The target was an ATP-cone domain-containing protein from the Microgenomates group.

Target sequence: MDLQVQKKDGTLQPFDRSKISAGVMRSGAGIEEAENVTGQVETWAQGAAQNGVVGATELRAKVLEVLKTVNPTAGTAFESYQKPVVEPVEPESQPQV

Starting nanobody, numbered sequentially along the chain: DVQLVESGGGLVQPGGSLRLSCAASGRTFSLSVMGWFRQAPGKEREFIGAIRLSSGSPYYAVSEKGRFTISRDNSKNTLYLQMNSLRPEDTAVYYCAAESKDSGEDGDIFFQYWGQGTLVTVSS

All structures and binding effects described here were predicted by computation, and none was measured in an experiment.

Trial 1 made Asp108Thr in CDR3 of the binder, where the aspartate lay against target Lys7 and hydrogen-bonded to target Gln13. The mutation was predicted to be tolerated, and the starting design remained the running best. Threonine only grazed target Lys7, Ala56 and Arg60, suggesting that the aspartate's contacts contributed little in this design.

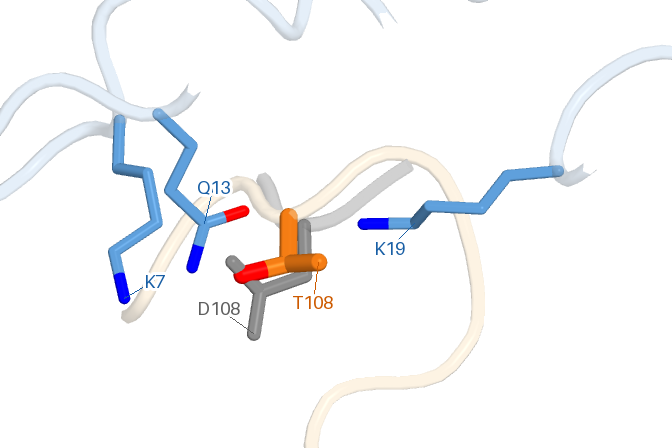
Asp108Thr beside target Lys7, Gln13 and Lys19, with the old side chain in gray, the new one in orange and target residues in blue. These views use one predicted model apiece and draw its polar contacts as dashes; some don't hold up in repeat predictions, and the text doesn't count them.

Trial 2 tested Ser32Ile/Asp106Asn. Ser32 in CDR1 had only brushed target Arg26, and Asp106 in CDR3 had only brushed target Lys8. Predicted binding was stronger, and both mutations entered the running best. Ile32 rested against target Tyr81. Asn106 lay along target Lys7 and Asp9, with a backbone-to-backbone hydrogen bond to Lys8 and hydrogen bonds to the backbone and side chain of Asp9. Nearby, binder Asp108 gained a backbone hydrogen bond to target Arg60, and binder Ile109 reached target Ala56. Added nonpolar contact and the removal of a negative charge near Asp9 could both have helped.

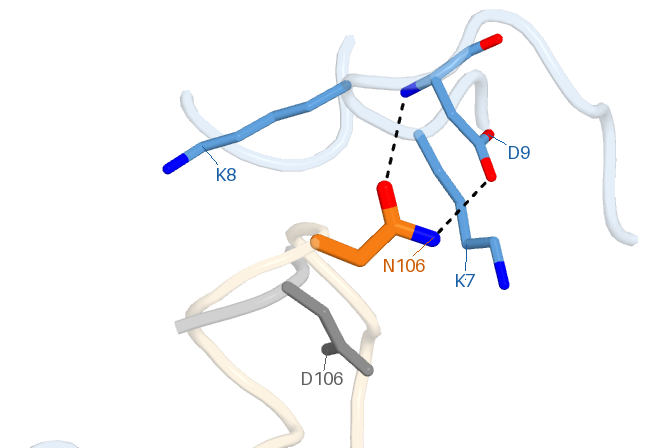
Asp106Asn with target Lys7, Lys8 and Asp9.

Trial 3 introduced Ser54Arg/Ile109Leu. Ser54 in CDR2 had no lasting target contact, while Ile109 in CDR3 sat against target Ala56, Leu59 and Arg60 and hydrogen-bonded through its backbone to Lys19. Computed binding held level, and the pair was not kept. Arg54 found no steady partner, and Leu109 met target Ile20, Leu59 and Arg60. This helical surface seemed to accept either aliphatic shape.

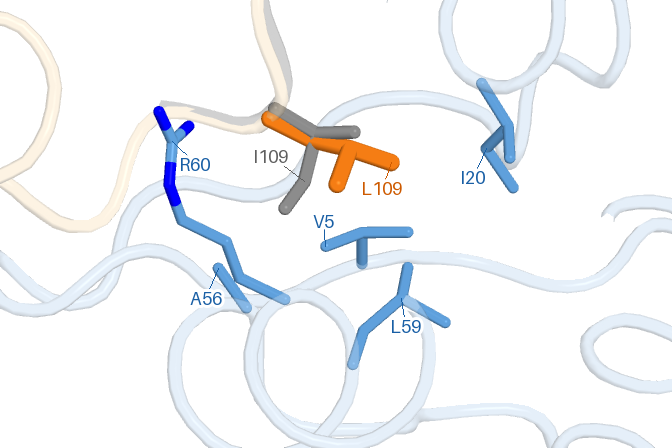
Ile109Leu among target Ile20, Ala56, Leu59 and Arg60.

In trial 4, Gly104Glu replaced a CDR3 glycine that skimmed target Lys8 and Arg60. Predicted binding was about the same, so glycine stayed. The glutamate formed a salt bridge with Arg60, but binder Asp108 lost its backbone hydrogen bond to that arginine, and the changes may have offset each other.

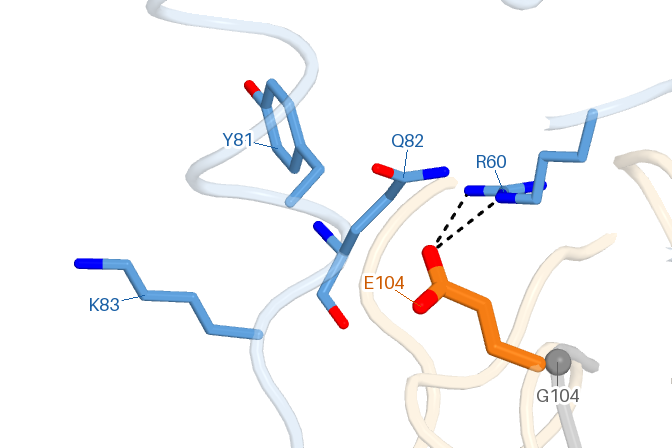
Gly104Glu near target Arg60, Tyr81, Gln82 and Lys83.

Trial 5 made Ser54Leu, at the CDR2 serine that lacked a steady partner. The mutation was predicted to be tolerated and was not carried forward. Like serine and arginine, leucine made no lasting contact, which probably explained the indifference of this position.

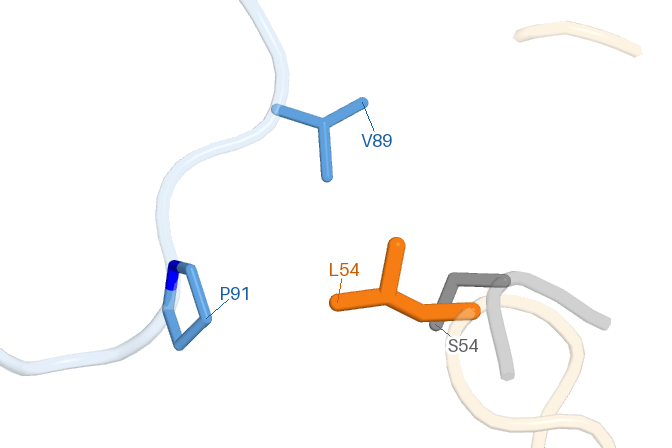
Ser54Leu with target Val89 and Pro91.

Trial 6, Arg52Ile, changed a CDR2 arginine that hydrogen-bonded to the backbone of target Arg26. Computed binding hardly moved, leaving the running best in place. Isoleucine leaned on Arg26 instead, and binder Tyr59 gained a hydrogen bond to the backbone of target Ala22. Together these may have made up for the lost bond.

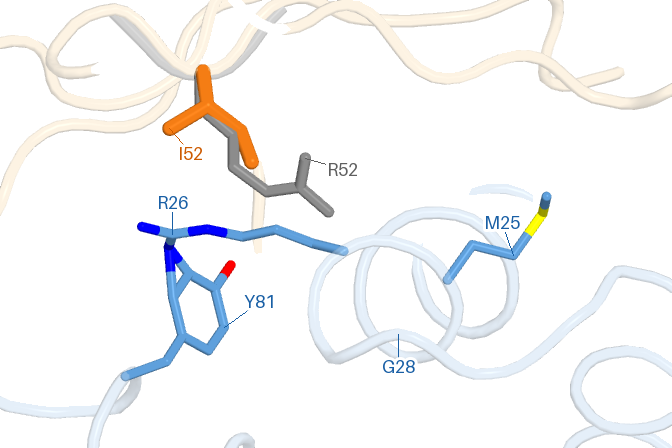
Arg52Ile beside target Met25, Arg26, Gly28 and Tyr81.

Trial 7, Arg52Ser/Ser55Asn, replaced the same hydrogen-bonding arginine along with a CDR2 serine that had no stable contact. Computed binding went down, and the pair was dropped. Neither new residue engaged the target. Serine may have been too short to compensate at position 52 as isoleucine had, although an effect of Asn55 could not be excluded.

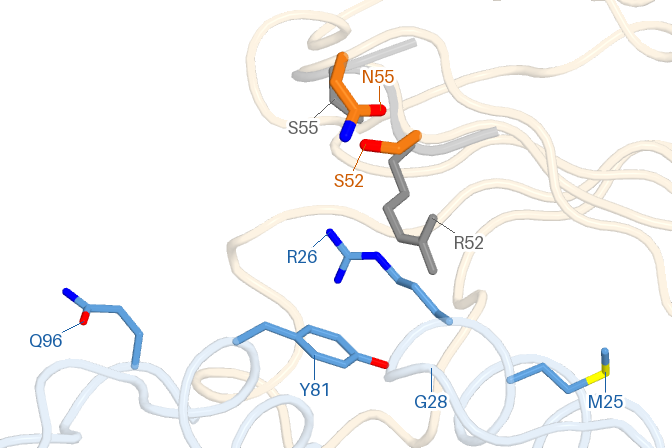
Arg52Ser/Ser55Asn with target Met25, Arg26, Gly28 and Tyr81.

Trial 8 made Glu99Gln in CDR3, where the glutamate formed a salt bridge with target Arg26. Predicted binding was far weaker, and glutamate was retained. Glutamine scarcely reached Arg26, and binder Ile109 lost its backbone bond to target Lys19 and its contact with target Ala56. Since glutamine is nearly the same size as glutamate, the missing negative charge was the likely cause.

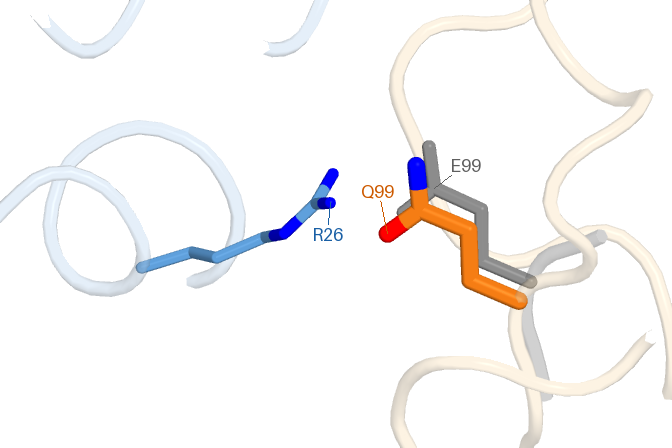
Glu99Gln and target Arg26.

Trial 9 tested Ile32Val/Tyr59Asp. Binder Ile32 had touched target Tyr81, and Tyr59 in CDR2 had covered target Met25 and Arg26. The pair was predicted to be severely damaging and was discarded. Val32 had no steady contact, Asp59 only grazed Met25 and Arg26, and binder Ile109 again let go of target Lys19 and Ala56. Both mutations removed nonpolar surface, so either could have contributed.

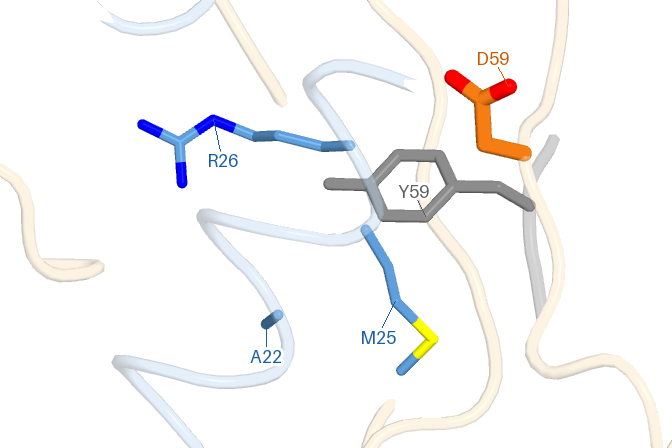
Tyr59Asp beside target Ala22, Met25 and Arg26.

Trial 10 placed Glu105Val/Asp108Pro in CDR3. Glu105 had lightly touched target Lys8, while Asp108 in the running best formed a salt bridge with target Lys7 and a backbone hydrogen bond to target Arg60. Predicted binding was weaker, so neither mutation was kept. Val105 had no stable partner, Pro108 merely brushed target Ala56, and binder Ile109 lost its bond to target Lys19. Proline lacks both the charge and a backbone NH and may have strained the loop, but its effect was not separated from that of the valine.

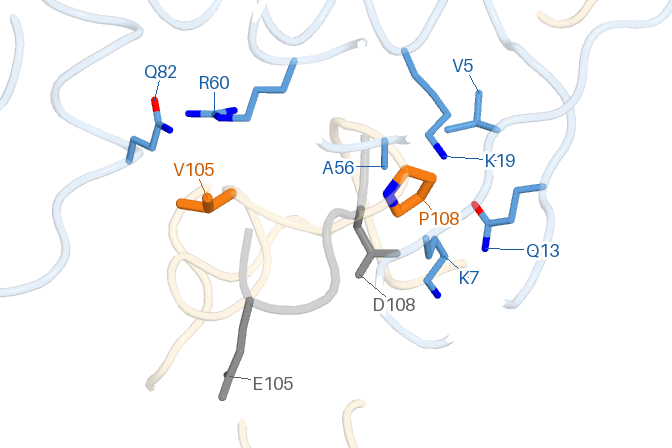
Glu105Val/Asp108Pro with target Lys7, Gln13, Lys19, Ala56 and Arg60.

In trial 11, Gly104Ala added a methyl group to the glycine that skimmed target Lys8 and Arg60. Computed binding was essentially unchanged, and the running best stood. Alanine made only glancing contact with those residues and target Gln82, apparently fitting without adding anything useful.

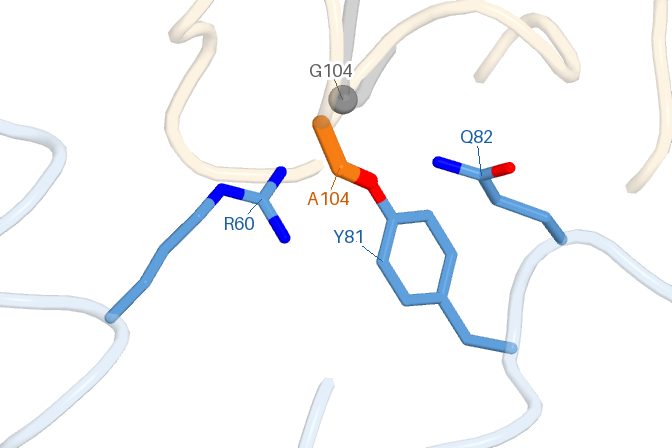
Gly104Ala near target Arg60, Tyr81 and Gln82.

Trial 12, Tyr59Gln/Asn106Leu, changed the ring over target Met25 and Arg26 and the asparagine bonded to target Lys8 and Asp9. Computed binding went down, and the variant was set aside. Gln59 kept contact with Arg26 but not Met25, and Leu106 only skimmed target Lys7, Lys8 and Asp9. Binder Arg52, Asp108 and Ile109 also lost hydrogen bonds, although Arg52 reached target Tyr81 and the backbone of binder Phe111 bonded to target Lys19. Losing the ring, the polar amide at 106 or both could have accounted for the decline.

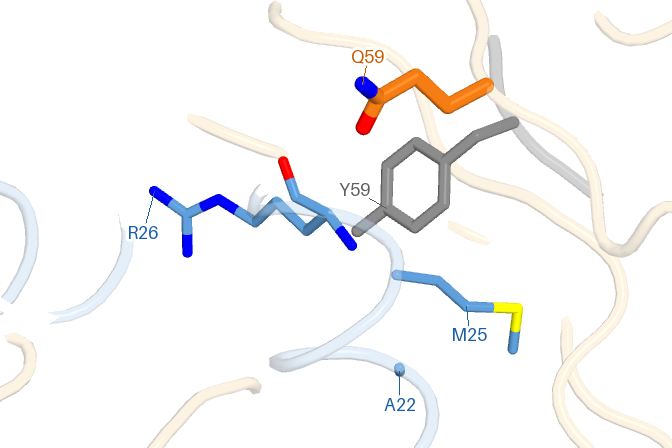
Tyr59Gln with target Ala22, Met25 and Arg26.

Trial 13 made Phe111Asp, at a CDR3 ring that rested on target Ala22. The mutation was predicted to be highly damaging and was not adopted. The binder could not be placed reliably on the target, so no new contacts could be read. A carboxylate was probably a poor substitute for an aromatic ring against this nonpolar spot on the helix.

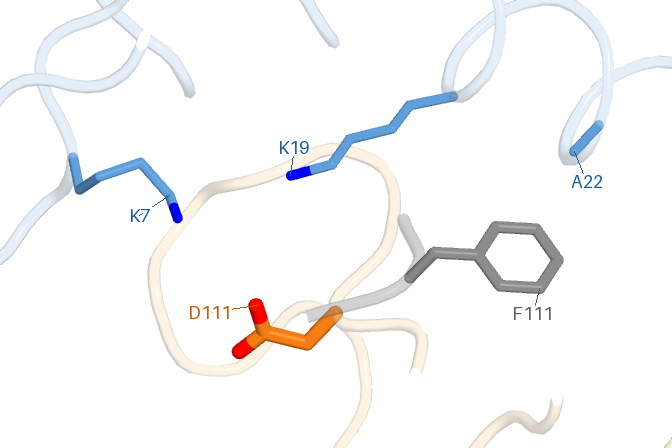
Phe111Asp with target Lys7, Lys19 and Ala22.

Trial 14, Gly104Gln/Phe111Ile, altered the glycine near target Lys8 and Arg60 together with the ring on target Ala22. Predicted binding was much weaker, and the running best was retained. The modelled complex was again too uncertain to interpret. The earlier tolerance of glutamate and alanine at 104 cast suspicion on Ile111, but neither mutation was tested alone.

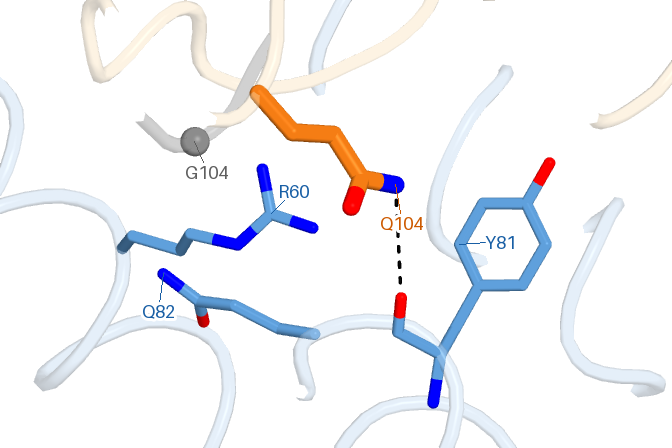
Gly104Gln with target Arg60, Tyr81 and Gln82.

Trial 15 put Asn106Glu/Gly107Val into CDR3. Asn106 had hydrogen-bonded to target Lys8 and Asp9, and Gly107 had lightly touched target Lys7, Lys8, Ala56 and Arg60. The pair was predicted to be damaging and was left behind. Glu106 formed a salt bridge with Lys7 but sat close to the like-charged Asp9, and Val107 made no lasting contact. The binder shifted, losing the backbone bonds of its Asp108 and Ile109 and the latter's contact with target Leu59. Charge repulsion and the loss of a flexible glycine were both plausible causes.

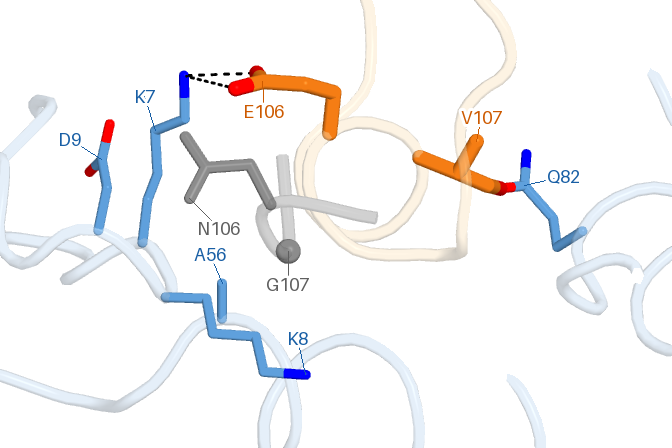
Asn106Glu/Gly107Val beside target Lys7, Lys8, Asp9 and Ala56.

Trial 16 made Ile109Phe, where isoleucine contacted target Ala56, Leu59 and Arg60 and its backbone bonded to Lys19. The mutation was predicted to be tolerated, with no gain to carry forward. The ring lay against Ala56 and Arg60 but gave up Leu59 and the bond to Lys19. Binder Asp108 also lost its bond to Arg60, while binder Phe110 gained contact with Lys19. The larger hydrophobic surface may have balanced the losses.

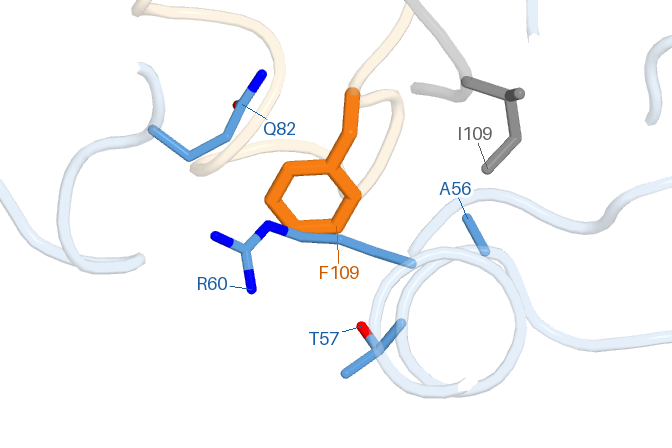
Ile109Phe near target Ala56, Thr57 and Arg60, with the old binder superimposed on the new pose.

Trial 17, Tyr59Thr/Asp108Ser, replaced the tyrosine on target Met25 and Arg26 and the aspartate linked to target Lys7 and Arg60. Computed binding went down sharply, and both mutations were dropped. Thr59 held only Arg26, Ser108 grazed target Lys7, Gln13 and Lys19, and binder Ile109 lost its hold on target Lys19 and Ala56. Every variant lacking Tyr59 had weaker predicted binding, but each carried a second mutation. Asp108 may also have mattered more here than it had in the starting design.

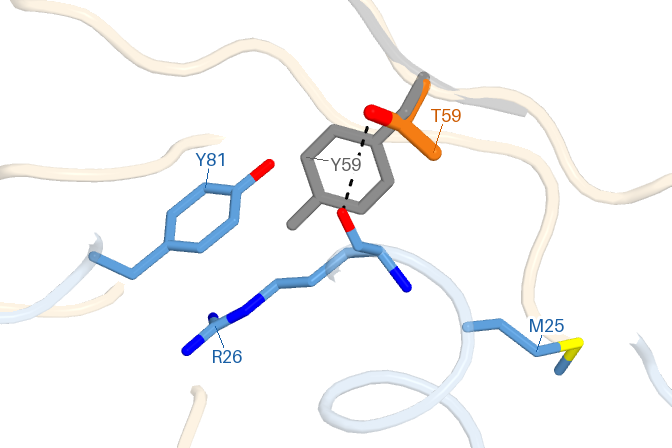
Tyr59Thr near target Met25, Arg26 and Tyr81, with the old binder overlaid on the new pose.

Trial 18 made Phe110Gln, at a CDR3 ring nestled among target Ile20, Gly23, Arg26 and Phe78. Predicted binding was far weaker, so phenylalanine stayed. Glutamine touched Gly23 and hydrogen-bonded to its backbone, but the binder moved and its Asp108 and Ile109 lost their backbone bonds. A polar contact apparently could not replace a ring filling this largely hydrophobic site between helices.

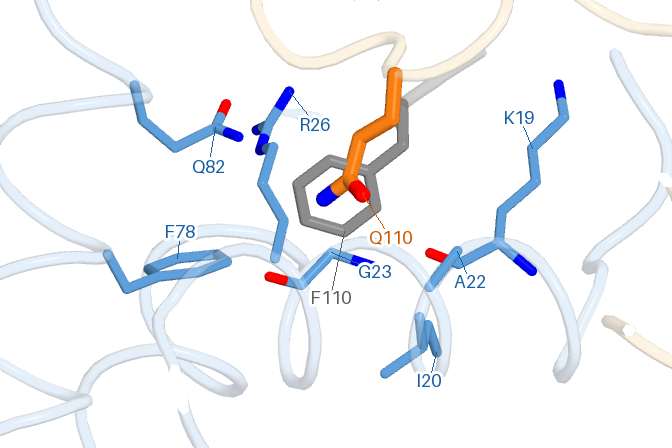
Phe110Gln among target Ile20, Gly23, Arg26 and Phe78.

Trial 19 tested Val33Ser in CDR1, where valine lay against target Arg26. The mutation was predicted to be advantageous and joined the running best. Serine kept the contact, while binder Ile32 now also reached Arg26 and binder Phe110 reached target Val63. The smaller side chain may have let the surrounding interface settle closer, since its own contacts did not explain the gain.

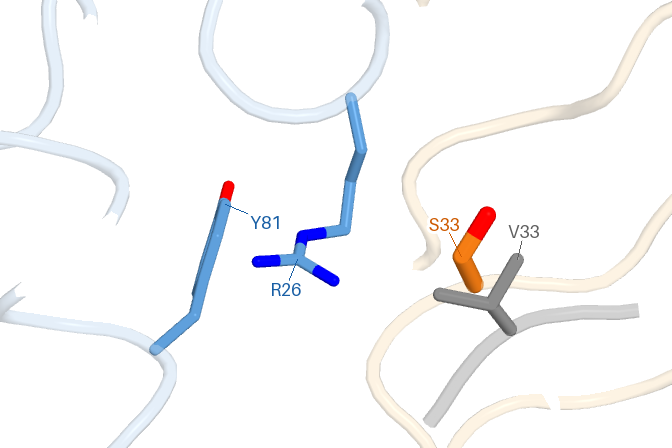
Val33Ser beside target Arg26 and Tyr81.

The best design overall carried Ser32Ile/Val33Ser/Asp106Asn. Its predicted binding was far stronger than that of the starting design, and its interface was modelled with moderate confidence.

Final sequence: DVQLVESGGGLVQPGGSLRLSCAASGRTFSLISMGWFRQAPGKEREFIGAIRLSSGSPYYAVSEKGRFTISRDNSKNTLYLQMNSLRPEDTAVYYCAAESKDSGENGDIFFQYWGQGTLVTVSS

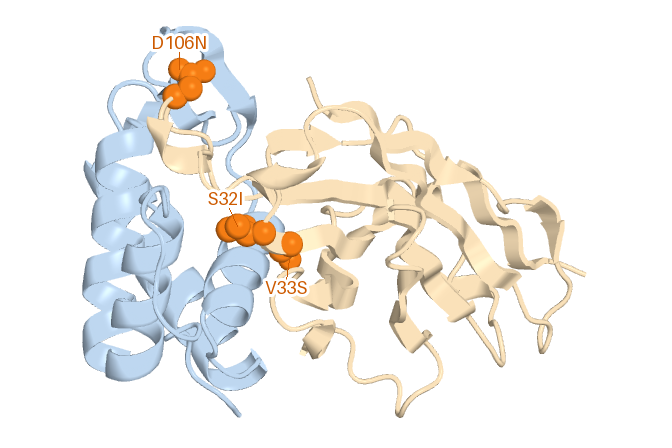
The whole final complex, with the target in pale blue, the binder in pale orange and the side chains of Ser32Ile/Val33Ser/Asp106Asn as orange spheres.

The predictions favored a binder that surrounded target Arg26 and covered the neighboring helical surface with aromatic rings. Single mutations gave the clearest support to a negative charge at binder position 99, phenylalanines at 110 and 111, and serine over valine at 33. Paired mutations suggested, less firmly, isoleucine at 32, tyrosine at 59, aspartate at 108 facing target Lys7, and a neutral, hydrogen-bonding asparagine at 106 facing the target's Lys8 and Asp9 loop. The binder's framework also took part, though it was never varied: Phe37, Phe47 and Trp114 lined the target helix from Ser18 to Met25, and Arg45 formed a salt bridge with target Asp16.

Computed binding left room for other large hydrophobic residues at binder position 109, isoleucine at 52, and varied side chains at 54 and 104. The predictions argued against neutralizing the binder's Glu99 or putting polar residues in place of its Phe110 or Phe111. More tentatively, they disfavored removing the ring at 59, serine at 52, isoleucine at 111, an acidic or purely nonpolar residue at 106, and stiffening the loop at 107 or 108.